Client: The target is a stress-response A/B barrel domain-containing protein from Acidobacteriota, and the binder is a nanobody.

Target sequence: MIVHVVLFRPRPDVSDAEREGLLESMRVAAREVPSVRGFRIGAHLDPPPTYVLGGFPSFPWIALLEFDDTAGLQAYLTHPLHRDLGTRFNATAEAALIYDYEIAEAMK

Starting nanobody sequence: QVQLQESGGGLVQAGGSLRLSCAASGSTVTLNNAGWYRQAPGKEREFVAGIFGGGDTLYADSVKGRFTISRDNDTVYLQMNSLKPEDTAVYYCAALEFGYGGGYRMLRYWGQGTQVTVSS

Computed backbone of the complex, before any changes:
């Protein structure tokens, strides 16, 4: 399983219309691109005081997309709906970090 | 570091035109993902127009058909036609810088802004 991880911070002055347009583009891409097996978006939680480290950037949002394999991820990244999402993301985001992970199955 | 310099602002009568320019300087910066944003007095900054990767463009509904974003070498332009008093704002250029390491880093950089004033 491949997980595409997007940590992002929208511009501080993003309008409600811009935010909703981005979220809808994410939902459309996740629903309509055949290779997407899962999609989650989450809000950052403040860490407990014992984990607070100074000088590191924080991101208020995370998006997680799941794929069976790297071919599925590549099909998503090249899909027209991902390009439309990317255009809106690039207009909306102030900062982002993007990582791809291969996830080993944990013992059940 | 990315440095963005806007020019072309000024005073114009309603129905007139202005062309804004944004030039980038920095060791590895290109304006492949750049745009224009504006802030009117007492309002939040809003997206106006963007030009991205393969030349894809996006416009705010309020400027569609009147404004055109374009890119030529290391300069991004905003052609503003049929200007209205509600277009009065400080216009900011912004660009995305990408860094590589264990993943992709994206960071937006802002210019200082240029004043556009549209008189009735």
């Amino acid at each position: 399983m491949i997980v595409h991880v997007v940590l992002f911070r929208p511009r501080p002055d993003v309008s409600d219309a811009e935010r909703e347009g981005l979220l809808e583009s994410m939902r459309v891409a996740a629903r309509e691109v055949p290779s997407v097996r899962g999609f989650r978006i989450g809000a950052h939680l403040d860490p407990p005081p014992t984990y607070v480290l100074g000088g590191f950037p924080s991101f208020p949002w995370i998006a997680l997309l799941e794929f069976d394999d790297t071919a599925g991820l590549q099909a998503y990244l090249t899909h027209p709906l991902h390009r439309d999402l990317g255009t809106r993301f690039n207009a909306t985001a102030e900062a982002a970090l993007i990582y791809d992970y291969e996830i080993a199955e944990a013992m059940k | 570091q990315v440095q963005l310099q806007e020019s072309g602002g000024g005073l114009v009568q309603a129905g007139g035109s202005l062309r804004l320019s944004c030039a980038a300087s920095g060791s590895t910066v290109t304006l492949n993902n750049a745009g224009w944003y504006r802030q009117a007095p007492g309002k939040e900054r809003e997206f106006v127009a963007g030009i991205f990767g393969g030349g894809d463009t996006l416009y705010a509904d309020s400027v569609k058909g009147r404004f055109t974003i374009s890119r030529d070498n290391d300069t991004v332009y905003l052609q503003m036609n049929s200007l209205k008093p509600e277009d009065t704002a400080v216009y900011y250029c912004a660009a995305l810088e990408f860094g590589y390491g264990g993943g992709y880093r994206m960071l937006r950089y802002w210019g200082q802004g240029t004043q556009v004033t549209v008189s009735s």

Every structure here is predicted, every outcome is inferred from those predictions, and nothing has been measured in a laboratory. The first step pairs two substitutions in the nanobody's CDR3, L96T and R108Y. How does the pair compare with the starting design?

Consultant: Predicted affinity is much lower, so the starting design remains the working design. There, the nanobody's Leu96 packs against Asn90 on a target helix. Arg108 does more: it lies along the target's Arg11 and Glu94, its side chain hydrogen-bonds to the backbone of Asn90 and Ala93, and its own backbone pairs with that of Glu94. With both residues changed, the model no longer settles on a reliable placement. A likely reason is that Tyr cannot replace Arg's several hydrogen bonds, though the pair doesn't show how much Thr96 contributes.

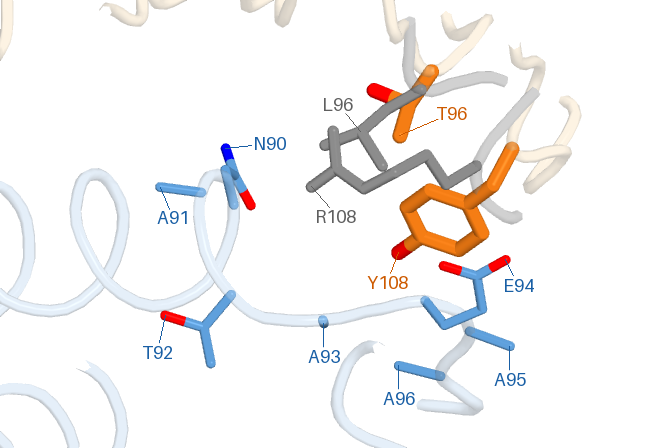
L96T and R108Y near the target's Asn90 to Ala96, with old side chains in gray, new ones in orange and the target's residues in blue. The close-ups each come from a single predicted structure, whose polar contacts are dashed; a bond that most other predictions lack is treated as absent in the text.

Client: The next step stays in CDR3 with Y104M and M106R. Does the target accept a flexible Met at 104 and a positive charge at 106?

Consultant: No, this pair is predicted to bind far more weakly, and the working design doesn't change. Before the step, Tyr104 packs on the target's Ile98 and Met106 packs on Phe89 and Ala96; both also form backbone-to-backbone hydrogen bonds with the strand, at Ile98 and Ala96. Afterwards no dependable pose remains. Arg106 probably does the harm, since it puts a charge where an oily side chain was resting on nonpolar residues, but Y104M isn't tested separately.

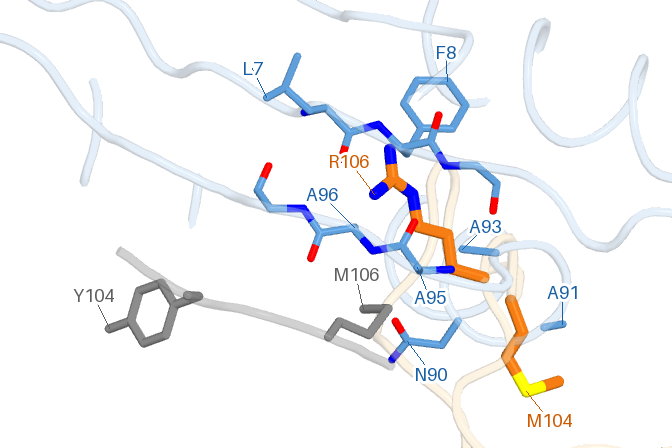
Y104M and M106R, with the target's Ala95, Ala96 and Leu97 among the residues drawn.

Client: Now G102A comes together with Y104F. One adds a methyl group to a CDR3 glycine, and the other only removes a hydroxyl. What do they do?

Consultant: Predicted affinity drops sharply, and both substitutions are discarded. Gly102 has only slight contact with the target's Tyr99, while Tyr104 packs on Ile98 and pairs with it through the backbone. The variant has no trustworthy pose. Phe104 should still suit a nonpolar neighbor, so the contacts don't account for so large a loss. One possibility is that the loop needs glycine's flexibility at 102, but the paired test can't confirm it.

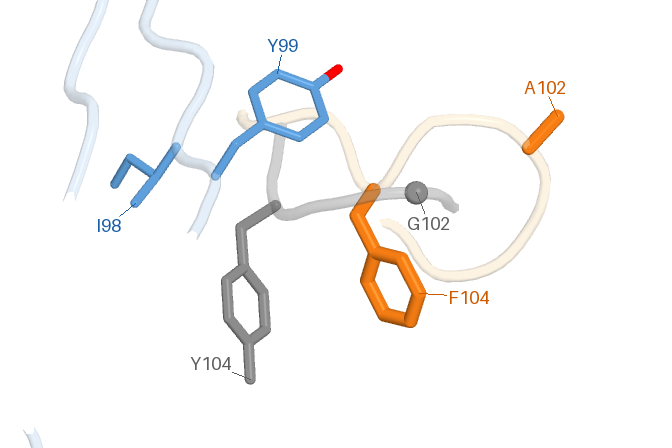
G102A and Y104F beside the target's Ile98 and Tyr99.

Client: The following step moves to the other loops: N32R in CDR1 and G54E in CDR2. Neither original residue has a steady contact with the target. Can changing them matter?

Consultant: It can: predicted affinity is higher, and N32R and G54E both enter the working design. Arg32 still finds no lasting partner on the target. Glu54 now lies near the target's Arg83, though only in light contact, and the nanobody's Phe47 gains packing against Glu18. A negative side chain near Arg83 is a reasonable explanation, because opposite charges attract. The two substitutions arrive together, however, so the gain can't be assigned to either one.

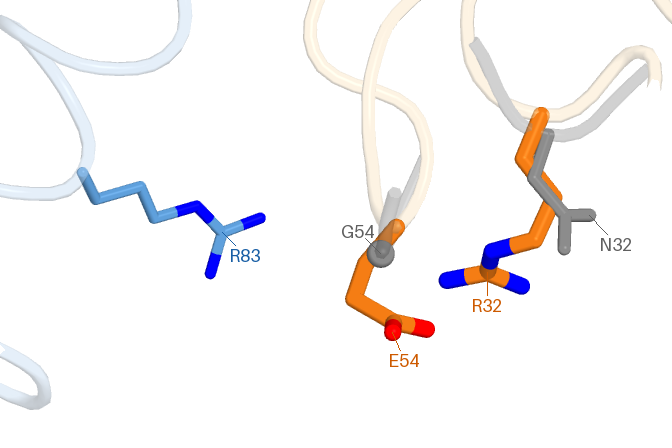
N32R and G54E, with the target's Arg83.

Client: With those two in place, the next pair is F52N in CDR2 and L96I in CDR3. The first swaps an aromatic ring for a small polar group, and the second reshapes an oily side chain. What follows?

Consultant: The variant is predicted to bind much more weakly, so Phe52 and Leu96 stay. Phe52 packs on the target helix at Thr87, Asn90 and Ala91; Asn52 keeps only a hydrogen bond to Thr87. Ile96 still packs on Asn90, as Leu96 does. Elsewhere, Arg108 gains a salt bridge with Glu94, while Phe47 loses its packing on Glu18. The missing aromatic surface at 52 is the likelier cause, but this step alone doesn't separate it from L96I.

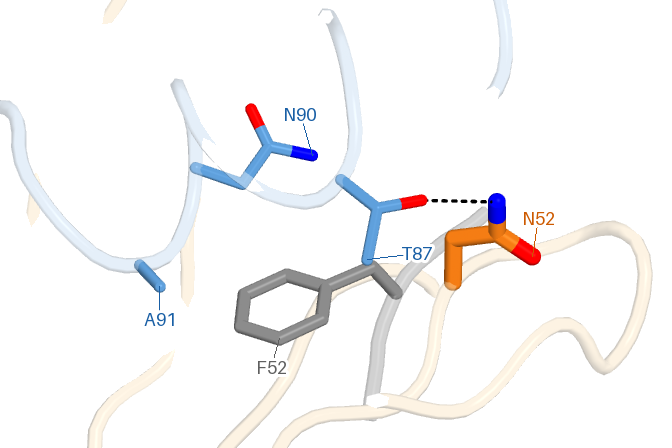
F52N facing the target's Thr87, Asn90 and Ala91.

Client: Here is a single substitution, R105N in CDR3. Is the long, charged side chain needed there?

Consultant: Apparently so, since predicted affinity is far lower and Arg105 is retained. What is odd is how little the contacts change: Arg105 packs on the target's Leu97, and Asn105 does too. Asn is shorter and uncharged, so it may offer less surface to the strand, but the listed contacts don't really explain a loss of this size.

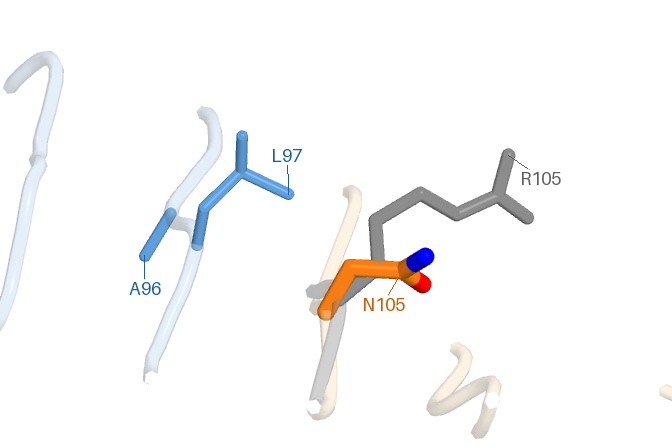
R105N near the target's Ala96 and Leu97.

Client: The next step changes M106H and R108E together, which reverses the charge at 108. How does the target respond?

Consultant: Badly, according to the models: predicted affinity falls a long way, and neither substitution is kept. In the working design, Met106 packs on Phe89, Ala93 and Ala96, while Arg108 lies against Arg11 and Glu94 and hydrogen-bonds to the backbone of Asn90 and Ala93. The new pair gives no pose worth trusting. Glu108 would place a negative charge near the target's own Glu94, a probable source of repulsion. His106 may add to the problem, but its share is unknown.

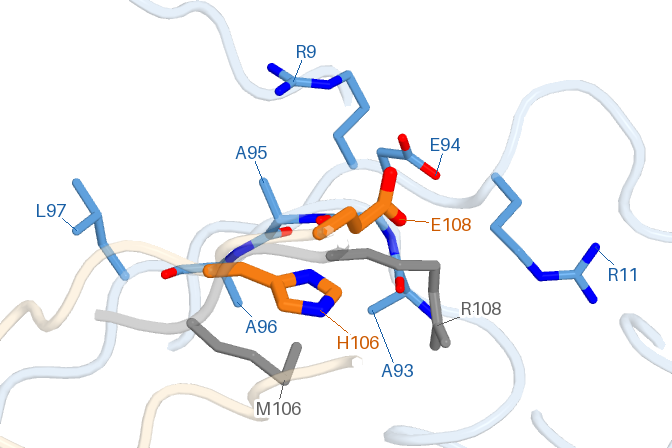
M106H and R108E, with the target's Arg11, Glu94 and Ala96 among the residues drawn.

Client: What about G103F, also in CDR3? Gly103 only grazes the target's Ile98 and Tyr99, so a large ring might fill some space.

Consultant: It does gain contact, yet predicted affinity is lower, and Gly103 stays. Phe103 packs on the target's Leu97 and Tyr99, which looks like an improvement on paper. The contacts therefore don't explain the result. Glycine is the most flexible residue, so a bulky replacement may strain the loop, at a cost greater than the new packing repays.

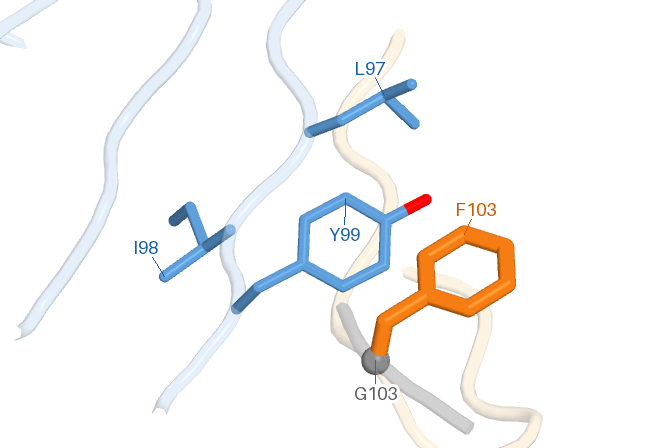
G103F beside the target's Leu97, Ile98 and Tyr99.

Client: The next pair returns to two familiar positions with L96F and R108M. Both new side chains are large and nonpolar. Do they hold on?

Consultant: They don't. The variant is predicted to bind far more weakly, and the working design stands. Leu96's packing on Asn90 and Arg108's network around Arg11, Asn90, Ala93 and Glu94 both lose their reliable placement. Met108 is long enough to cover some surface but has no charge and cannot donate hydrogen bonds as Arg does, which probably matters most. Phe96 can't be judged from this pair.

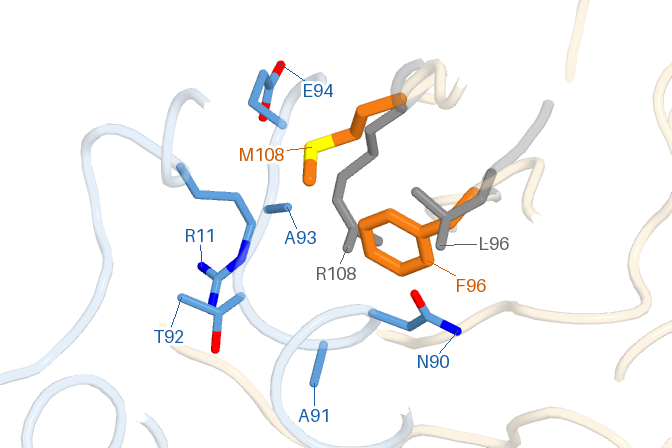
L96F and R108M, with the target's Arg11, Asn90 and Glu94 among the residues drawn.

Client: The next step combines F52Y in CDR2 with L107K in CDR3. The ring at 52 gains a hydroxyl, and 107 goes from oily to positively charged. Is that better or worse?

Consultant: This version is predicted to bind more tightly, so F52Y and L107K join the working design. Tyr52 keeps the same packing on Thr87, Asn90 and Ala91. Leu107 had packed on the target's Ala95, whereas Lys107 only skims Glu94 and Ala95. Met106 gains packing on Ala95, and Phe47 loses Glu18. A positive Lys near the negative Glu94 may help, but the pair doesn't reveal which substitution brings the gain.

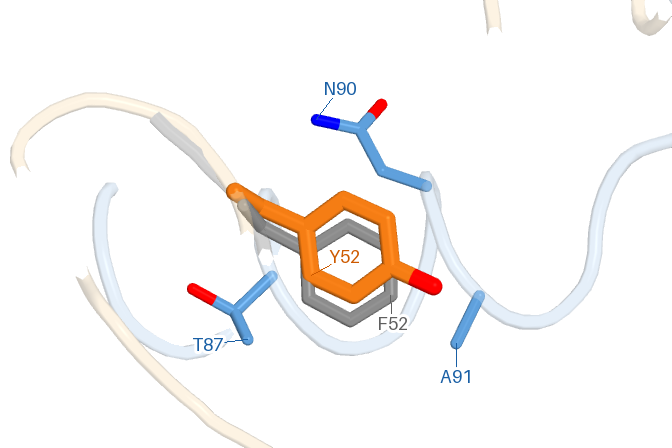
F52Y over the target's Thr87, Asn90 and Ala91.

Client: Next come G102L and M106Y, both in CDR3. Does more bulk at these two positions improve the fit?

Consultant: Predicted affinity is much lower instead, and both are dropped. Gly102 has little more than a passing contact with Tyr99, but Met106 now packs on Phe89, Ala93, Ala95 and Ala96 and pairs with Ala96 through the backbone. None of this survives in a credible pose. Tyr106 is bulkier and more rigid than Met, so it may not fit the same surface; Leu102 could equally be at fault.

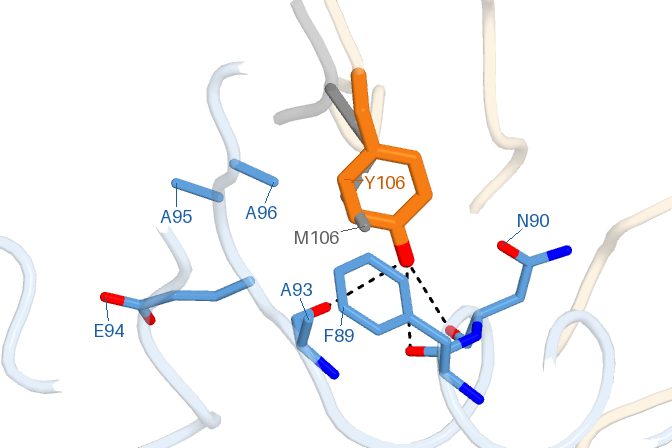
M106Y, with the target's Phe89, Ala95 and Ala96 among the residues drawn.

Client: Then L96R is tried with R105N, which adds a positive charge at one CDR3 position and removes one at another. Does the exchange balance?

Consultant: It does not: the pair is predicted to bind far more weakly and goes no further. Leu96's packing on Asn90 and Arg105's packing on Leu97 are both left without a dependable model. R105N was already very damaging when tested alone, so it may be enough to cause this result. That leaves the effect of Arg96 unresolved.

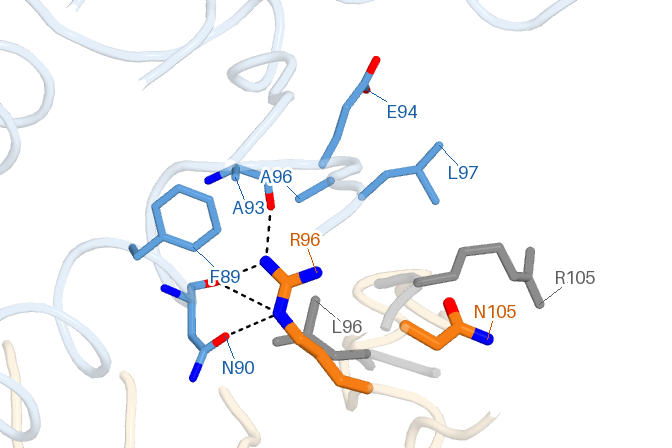
L96R and R105N, with the target's Asn90 and Leu97 among the residues drawn.

Client: The next step is Y52N alone. Asn was tried at this CDR2 position before, but alongside L96I. What does it do by itself?

Consultant: Predicted affinity again falls steeply, so Tyr52 remains. The ring's packing on Thr87, Asn90 and Ala91 is replaced by a single hydrogen bond to Thr87. Two gains elsewhere, a hydrogen bond from Asn33 to Asn90 and packing of Glu54 on Arg83, don't make up for it. This isolates the position: the helix seems to need a broad aromatic surface at 52, and a small polar side chain is a poor substitute.

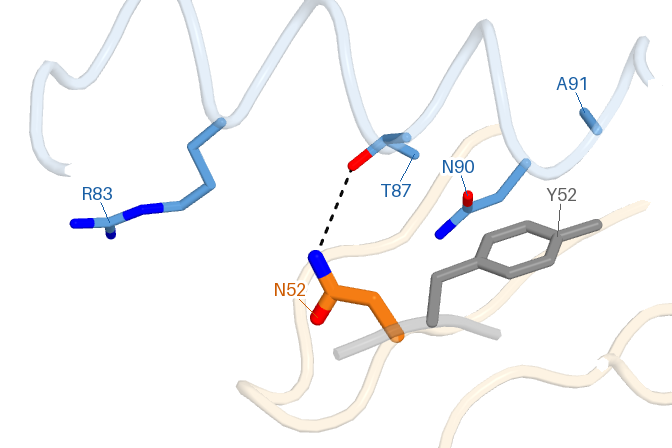
Y52N near the target's Arg83, Thr87, Asn90 and Ala91.

Client: In CDR1, N33K replaces a residue that only brushes the target's Asn90. Is there room for a longer, positive side chain?

Consultant: Not a useful one, it seems. Predicted affinity is lower, and Asn33 is kept. Lys33 touches Asn90 as lightly as Asn33 did, while Met106 loses its packing on Ala95. Perhaps the longer, charged side chain disturbs its surroundings, but the direct contacts at 33 give no clear reason.

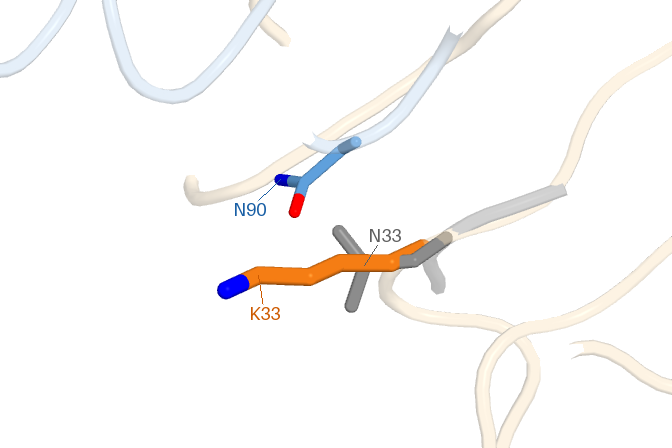
N33K beside the target's Asn90.

Client: R108K is the mildest change yet at 108, because the positive charge stays. Is charge all that this position needs?

Consultant: Evidently not, as R108K alone is predicted to bind far more weakly, and Arg108 stays. The model loses its reliable pose, and with it the packing on Arg11 and Glu94 and the hydrogen bonds to the backbone of Asn90 and Ala93. Arg can form more hydrogen bonds at once than Lys, which probably explains why a like-charged replacement falls short. The same reasoning fits the failures of Tyr, Glu and Met here.

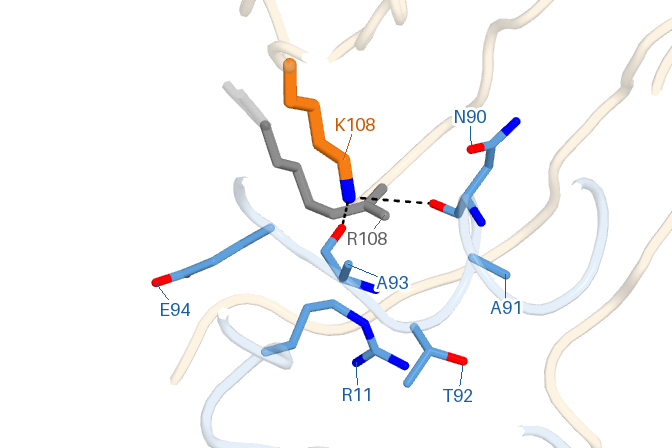
R108K, with the target's Arg11, Asn90 and Glu94 among the residues drawn.

Client: Position 104 comes up again, this time alone, with Y104I. Can a smaller, nonaromatic side chain replace Tyr?

Consultant: Yes, predicted affinity is higher, and Y104I is carried forward. The listed contacts are unchanged: Ile104 still packs on the target's Ile98 and keeps the backbone-to-backbone hydrogen bond. The gain is therefore not visible in the contacts. A purely nonpolar side chain may simply suit Ile98 better than one carrying a hydroxyl.

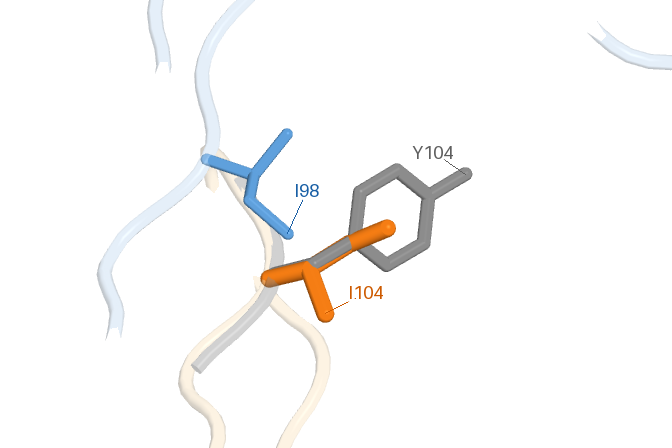
Y104I against the target's Ile98.

Client: The next step goes back to CDR1 with V29L and N33D. Does a negative charge at 33 behave differently from the Lys?

Consultant: It does, though without any benefit: predicted affinity is essentially unchanged, so the working design keeps Val29 and Asn33. Neither Val29 nor Leu29 touches the target steadily, and Asp33 grazes Asn90 just as Asn33 does. Asp is close to Asn in size, which may be why it is tolerated where the longer Lys isn't.

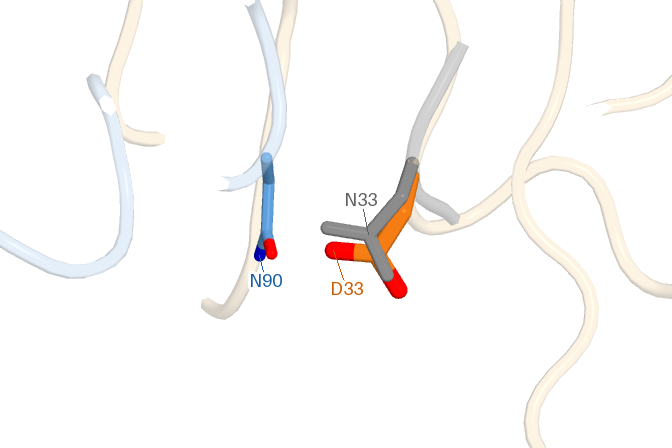
N33D beside the target's Asn90.

Client: Now M106S, on its own. Ser is small and polar, but it can still form hydrogen bonds. Is that enough?

Consultant: No, predicted affinity is far lower, and Met106 stays. Ser106 keeps the backbone pairing with Ala96 and even adds a side-chain hydrogen bond to Ala96's backbone. What disappears is Met106's packing on Phe89, Ala93, Ala95 and Ala96, and Ile104 also loses its packing on Ile98. The lost nonpolar contact is the most likely cause.

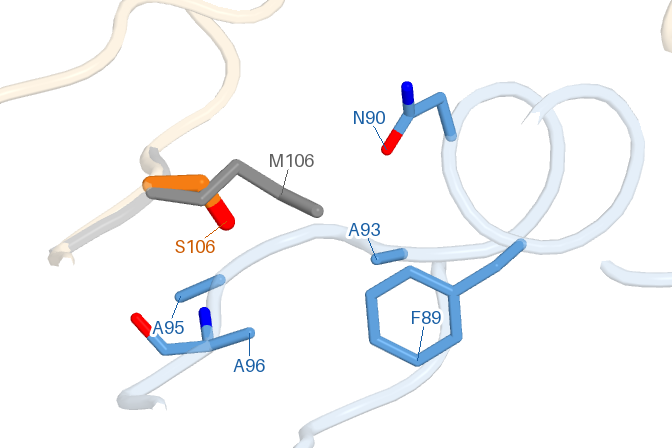
M106S, with the target's Phe89, Ala93, Ala95 and Ala96 among the residues drawn.

Client: Where does that leave the working design?

Consultant: The best design is the one that carries N32R, G54E, F52Y, L107K and Y104I. It is predicted to bind far more tightly than the starting nanobody, and its modelled interface is a confident one.

Final nanobody sequence: QVQLQESGGGLVQAGGSLRLSCAASGSTVTLRNAGWYRQAPGKEREFVAGIYGEGDTLYADSVKGRFTISRDNDTVYLQMNSLKPEDTAVYYCAALEFGYGGGIRMKRYWGQGTQVTVSS

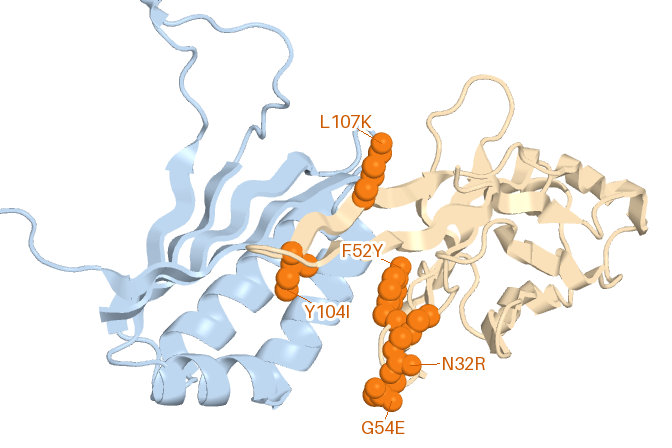
The whole final complex, with the target in pale blue, the nanobody in pale orange and the side chains that differ from the start as orange spheres.

Client: What does this target want from a binder?

Consultant: The predictions favor a CDR3 that runs along the target's strand from Glu94 to Ile98, supported by a CDR2 ring on the helix. Position 108 wants Arg specifically, since even Lys fails there. Position 106 wants a flexible, nonpolar side chain such as Met; Ser fails alone, and Arg, His and Tyr fail in pairs. At 104, Ile is favored over Tyr, while Met and Phe remain unsettled because each was tested with a partner. Arg105 should stay, even though its contacts don't show why.

At 52, an aromatic ring is favored and Asn is to be avoided. Near Arg83, a negative side chain at 54 is a sensible choice, as is a positive one at 107 near Glu94, though both rest on paired substitutions. Position 33 tolerates Asp but not Lys. Bulk at Gly103 is best avoided, and probably at Gly102 too. Leu96 is worth keeping, but no replacement there has been tested alone. The nanobody's Arg45 with Asp13, and its Asp56 with Arg83, form modelled salt bridges that no step tests, so keeping them is prudent rather than proven.